Binder design against a bacterial CinA family protein

A glutamate in the middle of a largely hydrophobic patch was the most distinctive residue of this site on a bacterial CinA family protein. It lay on a helix beside an exposed strand, facing the sheet of an 81-residue minibinder. All structures and outcomes described here are a structural model's predictions, plausible but never verified by measurement.

Target sequence: MNISKLLTDNRLKITTAESCTGGLIAKILTDTCGASAYFDMGFVVYSNEAKVKLLGVDQQTLNTYGAVSLEVAKQMAIGALDVSGADVAISVTGIAGPSGGSLQKPVGLVFIGVSGLYGTKAERFMFRGTRDEIRQAAALEALLMASNYIELHYNNDH

Starting binder sequence: MESVLRRIAKDEEVFSKVASVYLYRDGELYEIPKEELRKYSNAKVSIDAGERDDLFILFFEVGDDIFMVRIPLAVARELEE

Structure prediction before any mutation:
């Protein structure tokens, strides 16, 4: 089931909180004609300051775990949900490369979060590839996680 | 990665362990029958891979289409040998 149909059929709004994907998830969501029915806004929060300022990510969480972390991915999704009033929020934070990685957090490490009425979940991924391949893979996995969330909680029979 | 895709599509033991296949086409992402992989067993184009938990994800392109093949990580590691 494609995500635009899932959102439309269930009368849901989705928002995004993107770091390393740079707006690619929002672009994919709006590639479909009629996207204004389910997409009002998305957030590109490329710096830690932007995550705090726009999405209310806790500074202590950033200091303790870093921006590329399960904890920050969750807070980004929760913050985007709260600010936008959407029904579902996707978040992505990671290291697309080719630089910016470390031994502890290598290039290709990405955390993806989903938040909504039924809870908040984040997943840790390791992607291989070029910067563009990592960003594309992260965007597609994020959309799949959101689709699975909606199918699990909204497409049940009465 | 082309070798991995070929083995997934043609080795019946490996193919049976494919959990799911997704296609990104024309701005939409949806599940397709895993049997569709057999059409691309000799494809010369590949992209990269990802993993989470116990799952391996192979990404490959055909034209503008992107396929996402999901198999158990242990199975994928045997294929890379």
């Amino acid at each position: 089931m494609n995500i635009s149909k899932l959102l439309t059929d269930n009368r849901l709004k989705i928002t995004t909180a993107e770091s390393c994907t740079g707006g690619l998830i929002a672009k994919i969501l709006t590639d479909t004609c009629g996207a204004s029915a389910y997409f009002d806004m998305g957030f590109v929060v490329y710096s830690n300051e932007a995550k705090v300022k726009l999405l209310g990510v806790d500074q202590q969480t950033l200091n303790t775990y870093g921006a590329v972390s399960l904890e920050v991915a969750k807070q980004m999704a929760i913050g985007a949900l709260d600010v936008s009033g959407a029904d579902v929020a996707i978040s992505v934070t990671g290291i697309a490369g080719p630089s910016g990685g470390s031994l502890q957090k290598p290039v290709g490490l990405v955390f993806i979060g989903v938040s909504g009425l039924y809870g908040t979940k984040a997943e840790r991924f390791m992607f291989r590839g070029t910067r563009d391949e990592i960003r594309q893979a992260a965007a597609l996995e994020a959309l799949l996680m959101a689709s699975n969330y909606i199918e699990l909680h909204y497409n049940n029979d009465h | 990665m082309e070798s991995v895709l070929r083995r997934i599509a043609k080795d019946e033991e490996v193919f049976s362990k494919v959990a799911s296949v997704y296609l990104y086409r024309d701005g939409e992402l949806y599940e397709i029958p895993k049997e569709e992989l057999r059409k691309y067993s000799n494809a010369k184009v590949s992209i990269d891979a990802g993993e989470r938990d116990d799952l391996f994800i192979l990404f490959f392109e055909v034209g503008d289409d992107i396929f996402m093949v999901r198999i158990p990580l242990a199975v994928a590691r045997e294929l890379e040998e």

That glutamate, target Glu141, formed a salt bridge with binder Arg70. Around it, binder side chains covered the target's Phe125, Phe127, Ala137, Leu140 and Leu144, while the binder's third strand paired with the target backbone at Met126 and Arg128. Every swap below was made in the binder, and each mutant was compared with the template, the best design up to that point.

(1) The predicted effect of p.Gly50Thr/p.Ile57Lys/p.Phe59Tyr on target engagement was a large reduction. No reliable pose emerged. In the template's fourth strand, Ile57 had rested on target Phe125 and Glu141, and Phe59 on Phe127, Ala137 and Glu141. A charge in this patch, or a branched residue replacing the third strand's Gly50, may have been disruptive.

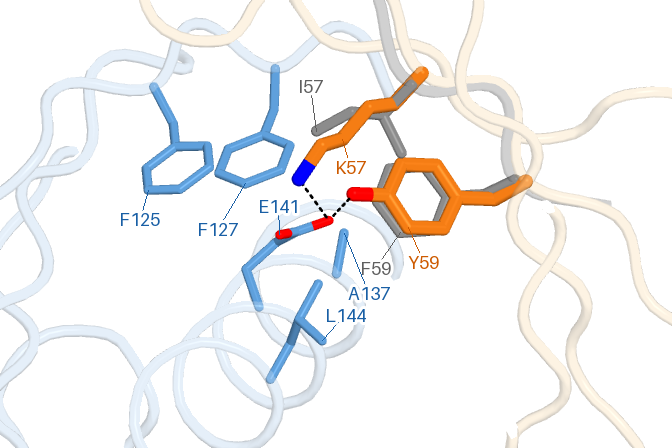
Binder p.Phe59Tyr and p.Ile57Lys near target Phe125, Phe127 and Glu141, with old side chains gray, new ones orange and target residues blue. The close-ups each come from a single predicted structure, whose polar contacts are dashed; the description keeps to bonds found in a majority of the models.

(2) The p.Glu28Gln/p.Leu29Gln/p.Gly50Tyr mutant was predicted to bind far less tightly. In the second strand, position 28 lost its hydrogen bond to target Asn2, and Gln29 bonded to that residue's backbone instead of covering Leu143 and Leu144. Tyr50 reached target Met126, Phe127 and Ala137, but binder Ala49 lost its backbone bond to Arg128, suggesting that the ring pried the strands apart.

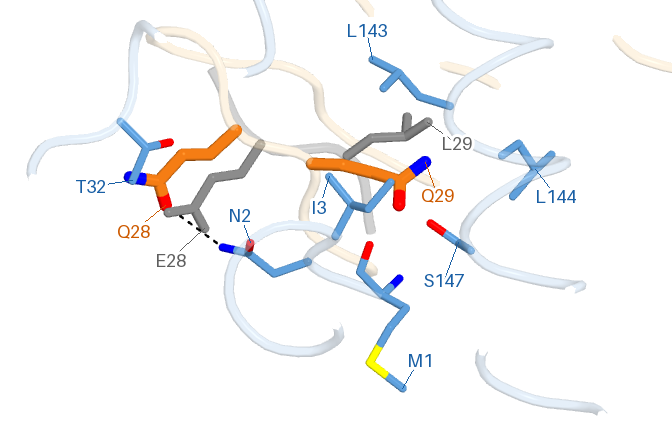
Binder p.Leu29Gln and p.Glu28Gln near target Asn2, Thr32, Leu143 and Leu144.

(3) Following p.Leu29Ile/p.Ile57Val/p.Glu80Gln, predicted binding was severely impaired. Ile29 kept target Leu143 and Leu144 and added Leu140. The shorter Val57 left target Phe125 and only grazed Glu141, while Gln80, in the final helix, gave up the salt bridge to target Arg128. Binder Asp48 formed one instead, so the contacts did not readily explain so large a drop.

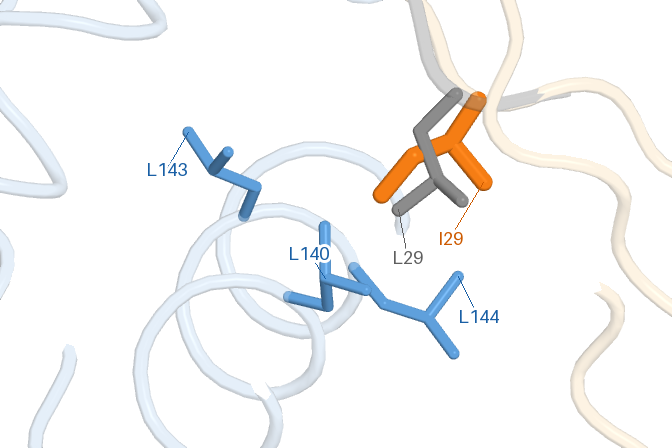
Binder p.Leu29Ile beside target Leu140, Leu143 and Leu144.

(4) Set against the template, p.Ser3Glu/p.Val45Leu/p.Phe59Tyr was about equal in predicted binding. Positions 3 and 45 stayed off the interface. Tyr59 preserved the ring's packing and hydrogen-bonded to target Glu141, but binder Ile57 lost its packing and Asp48 its bond to target Gly129, perhaps offsetting the gain. Tyrosine alone therefore seemed an unlikely cause of the first mutant's result.

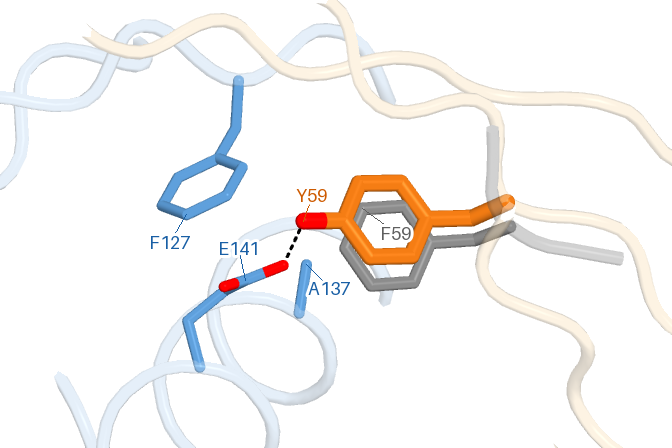
Binder p.Phe59Tyr with target Phe127, Ala137 and Glu141.

(5) The predicted effect of p.Tyr24Phe/p.Gly50Ala/p.Arg52His on engagement was an improvement, and this mutant became the template. Phe24, in the first strand, still covered target Ile28 and Leu140, a nonpolar spot with little apparent need for a hydroxyl. Ala50 set a methyl against target Phe127, which glycine had scarcely reached. His52 retained target Phe125 and added a hydrogen bond to Glu123. Any of the three could have contributed.

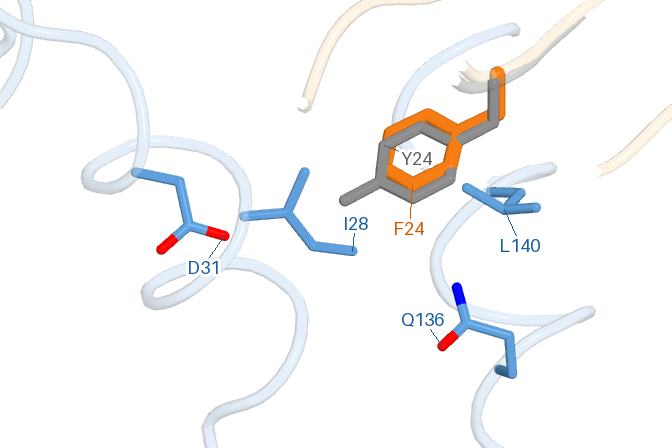
Binder p.Tyr24Phe near target Ile28, Gln136 and Leu140.

(6) The p.Ala49Pro/p.Ala50Gly/p.Phe59Val mutant was expected to bind far less tightly. The model could not place it with confidence. Proline lacks the amide hydrogen used in strand pairing, so it may have upset position 49's backbone bond to target Arg128. The other swaps removed both the methyl and the ring that had rested on target Phe127.

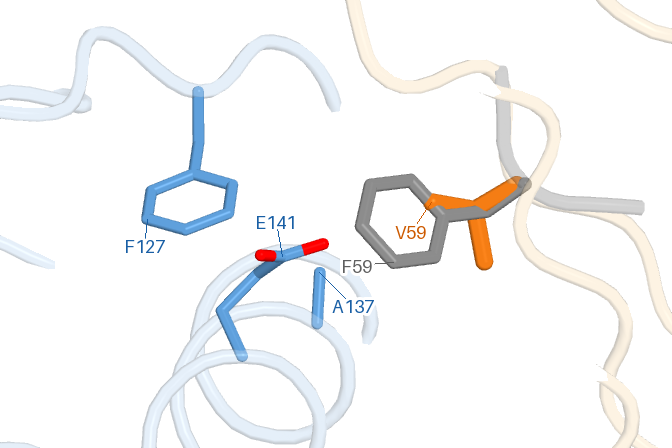
Binder p.Phe59Val, overlaid on the template's pose, with target Phe127, Ala137 and Glu141.

(7) Following p.Tyr22Trp/p.Tyr30Asn/p.Phe59Lys, modelled binding was greatly impaired. Trp22 kept target Leu144 but lost Met1, and Asn30 bonded to the Asn2 backbone. Lys59 hydrogen-bonded to target Gln136, abandoning Phe127 and Glu141 and forming no salt bridge. Losing the central ring probably hurt, although binder Glu28 also lost its bonds to target Ile3, Ser4 and Thr32.

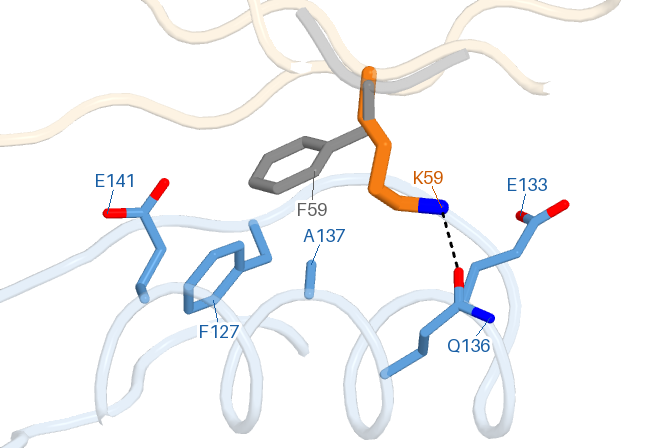
Binder p.Phe59Lys among target Phe127, Gln136, Ala137 and Glu141.

(8) Against the template, p.Tyr30Ser/p.Glu31Met/p.Arg70Phe was far inferior in predicted binding. Positions 30 and 31 only brushed the target's N-terminus, before and after. Phe70, in the fifth strand, lay on target Leu144 but could not replace the salt bridge to Glu141. Leaving that partly covered carboxylate without a countercharge was the likeliest cost.

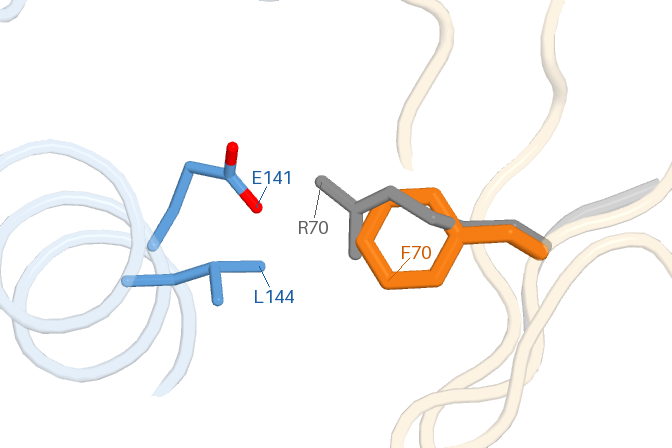
Binder p.Arg70Phe beside target Glu141 and Leu144.

(9) The computed effect of p.Glu28Leu/p.Leu29Glu/p.Ala49Val on engagement was a steep reduction. Leu28 forfeited hydrogen bonds to target Ile3, Ser4 and Thr32. Glu29 left target Leu143 and Leu144 for polar contacts with the Ile3 backbone and Ser147. Val49 touched target Phe127 but lost the backbone bond to Arg128. As in mutant 2, strand pairing and hydrophobic cover were lost together, so their costs could not be separated.

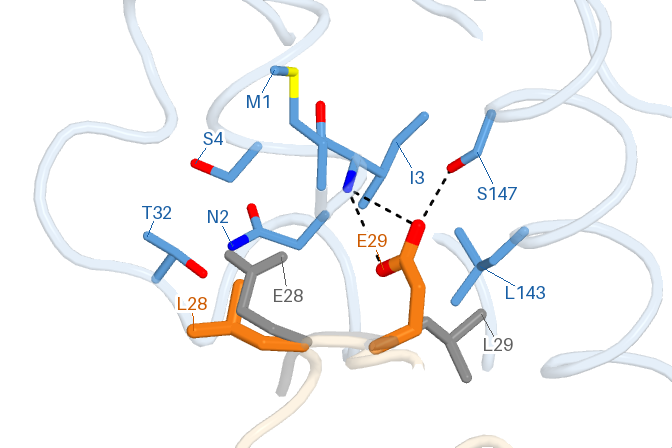
Binder p.Leu29Glu and p.Glu28Leu near target Ile3, Ser4, Thr32 and Ser147.

(10) The p.Asp48Pro/p.Ala49Ser/p.Glu80Asp mutant was predicted to bind about as tightly as the template. Pro48 stayed against target Glu133 without aspartate's like charge, and Ser49 preserved the backbone bond to Arg128. The shorter Asp80 lost its salt bridge to target Arg128, which was apparently dispensable or compensated here.

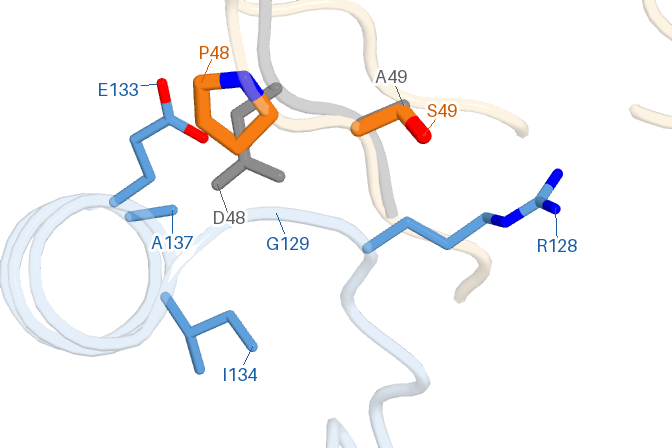
Binder p.Asp48Pro and p.Ala49Ser near target Arg128, Gly129 and Glu133.

(11) Following p.Glu31Phe/p.Asp53Tyr/p.Ile66Pro, predicted binding was badly impaired. No dependable pose was obtained. Glu31 and Asp53 had been peripheral, whereas Ile66 had lain against target Gln136 and Leu140. Proline there may have distorted the binder's fifth strand as well as removing that packing.

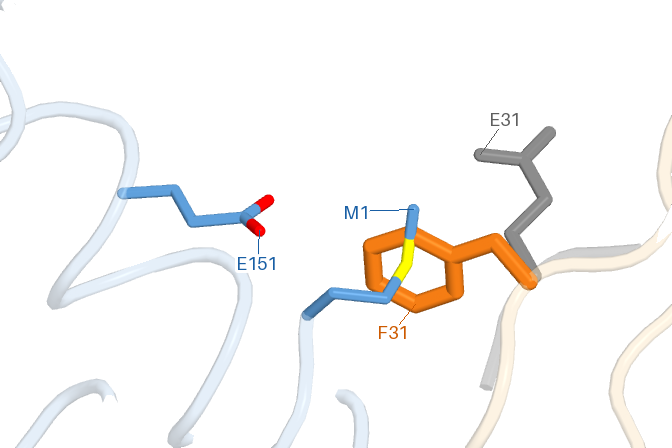
Binder p.Glu31Phe, overlaid on the template's pose, near target Met1 and Glu151.

(12) Compared with the template, p.Tyr22Trp/p.Leu29Ile/p.Asp53Ile was inferior in predicted binding. Trp22 again held target Leu144 and lost Met1, Ile29 added Leu140, and Ile53 removed a like charge near Glu123. These small changes did not clearly explain the decline, though both mutants carrying Trp22 had scored lower than their template.

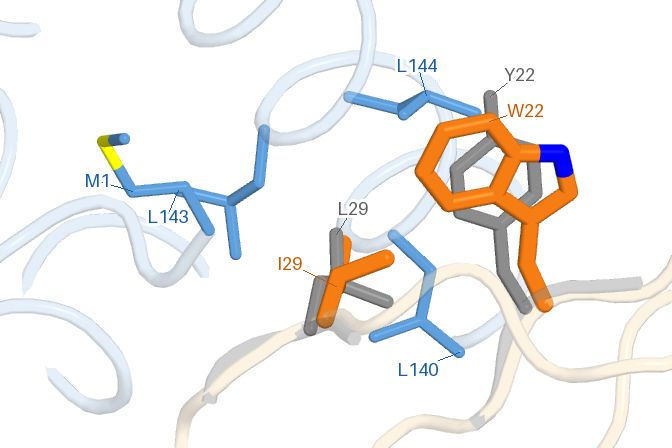
Binder p.Leu29Ile and p.Tyr22Trp with target Met1, Leu140, Leu143 and Leu144.

(13) The predicted effect of p.Tyr30Ile/p.His52Trp/p.Asp53Arg on engagement was negligible. Ile30 settled against target Asn2, and Trp52 reproduced histidine's hydrogen bond to Glu123 and packing on Phe125. Arg53 turned a repulsion from target Glu123 into a salt bridge, but such a pair on a loop, probably exposed to water, may be worth little.

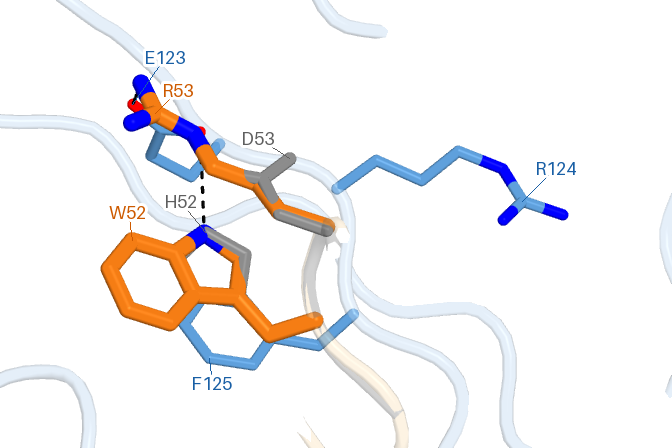
Binder p.His52Trp and p.Asp53Arg beside target Glu123, Arg124 and Phe125.

(14) The p.Lys17Glu/p.Leu29Ile/p.Asp53Gly mutant was expected to bind about as tightly as the template. Position 17 lay outside the interface, and Gly53 shed the like charge near target Glu123 without making contact. Ile29 again covered target Leu140, Leu143 and Leu144, so isoleucine seemed tolerable and unlikely to explain mutants 3 and 12 alone.

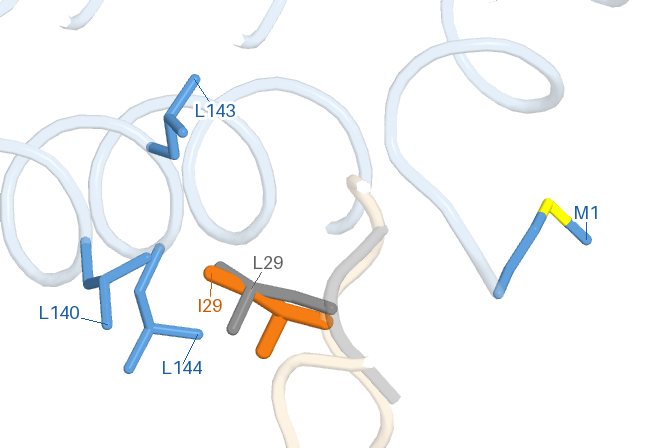
Binder p.Leu29Ile near target Met1, Leu140, Leu143 and Leu144.

(15) Following p.Glu31Phe/p.Phe56Asp/p.Ile66Met, computed binding was sharply impaired. Phe31 made no lasting contact, and Met66 kept target Leu140 but lost Gln136. Asp56 gained a salt bridge to target Arg128, which binder Ala49's side chain no longer appeared to cover. Since Phe56 had hardly touched the target, its ring may have been supporting the binder's own fold.

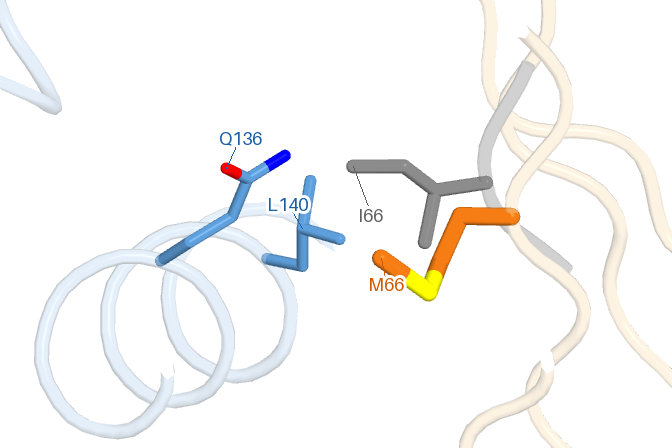
Binder p.Ile66Met with target Gln136 and Leu140.

(16) Set against the template, p.Asp48Ser/p.Ile57Thr/p.Phe59Tyr was superior in predicted binding and replaced it. Ser48 stayed against target Glu133 without the charge repulsion. Thr57 gave up target Phe125 and only skimmed Glu141, while Tyr59 kept the ring's packing and hydrogen-bonded to Glu141. Neither Tyr59 in mutant 4 nor a neutral residue 48 in mutant 10 had brought a net gain, so the benefit may have depended on the combination.

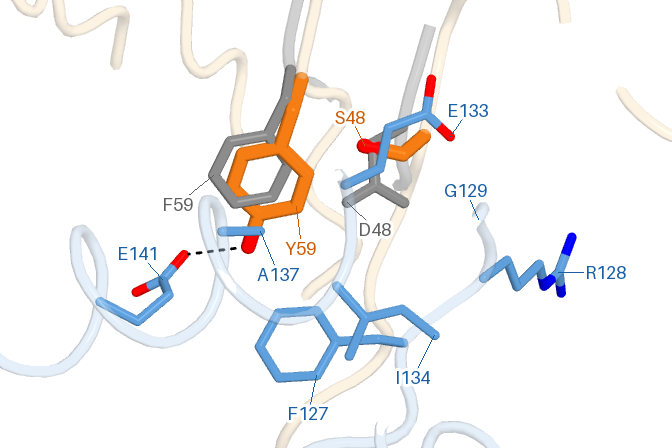
Binder p.Phe59Tyr and p.Asp48Ser near target Phe127, Glu133, Ala137 and Glu141.

(17) The modelled effect of p.Val18Ile/p.Ile47Val/p.Arg70Lys on engagement was minimal. The loop positions 18 and 47 made no steady contact. Lys70 maintained the salt bridge to target Glu141, suggesting, alongside mutant 8, that positive charge mattered more than arginine's shape.

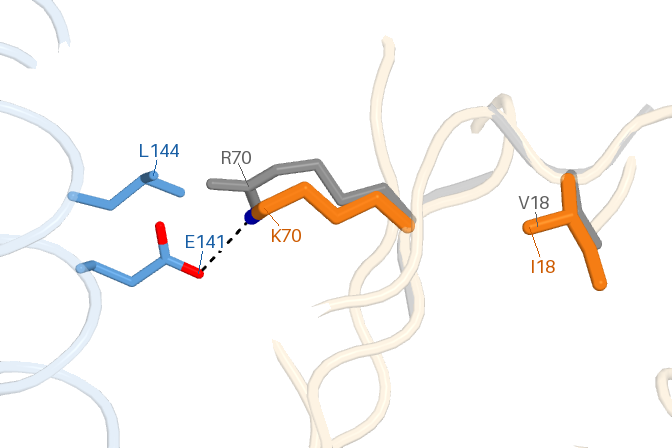
Binder p.Arg70Lys and p.Val18Ile, with target Glu141 and Leu144.

(18) The p.Val18Ile/p.Ser41Ala/p.Lys44Asn mutant was predicted to bind about as tightly as the template. All three loop positions stayed clear of the target before and after, consistent with the lack of change.

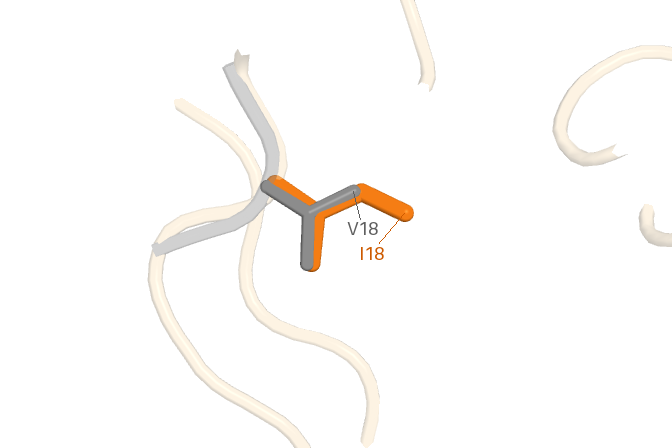
Binder p.Val18Ile, with no target residue close enough to draw.

The best design was mutant 16, which carried p.Tyr24Phe/p.Asp48Ser/p.Gly50Ala/p.Arg52His/p.Ile57Thr/p.Phe59Tyr relative to the start. It was predicted to bind far better than the starting binder, with a confidently modelled interface.

Final binder sequence: MESVLRRIAKDEEVFSKVASVYLFRDGELYEIPKEELRKYSNAKVSISAAEHDDLFTLYFEVGDDIFMVRIPLAVARELEE

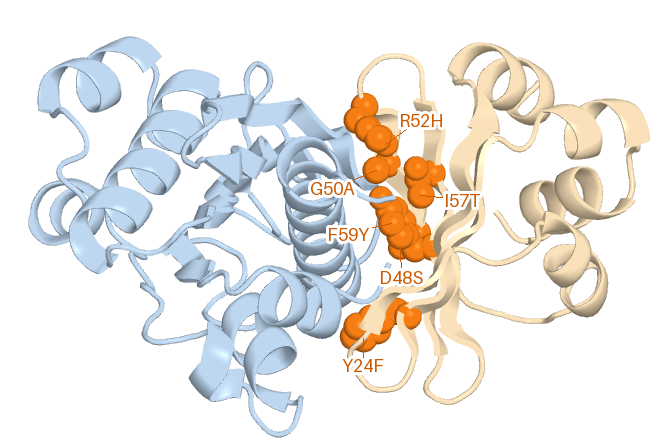
The final complex, with the target pale blue, the binder pale orange and side chains that differ from the start as orange spheres.

The predictions favored a binder that both covered and satisfied target Glu141, with an aromatic ring at 59, tyrosine in the best design, and arginine or lysine at 70. The target's Leu140 and Leu144 region suited hydrophobic partners: binder Tyr22, Phe24, Leu29 or Ile29, Ile66 and Met68. Along the target strand, the model favored backbone pairing through binder positions 49 and 51, alanine or serine at 49, alanine at 50, and a hydrogen-bonding ring at 52. A small neutral residue at 48 suited target Glu133, and binder Glu28 supplied hydrogen bonds near the target's N-terminus.

Because swaps came in groups, the things to avoid were also inferences: proline at 49 or 66, bulk at 50, polar residues at 29, tryptophan at 22, charge at 56 or 57, and loss of the ring at 59 or the positive charge at 70. Extra peripheral salt bridges and changes in distant loops brought no predicted gain.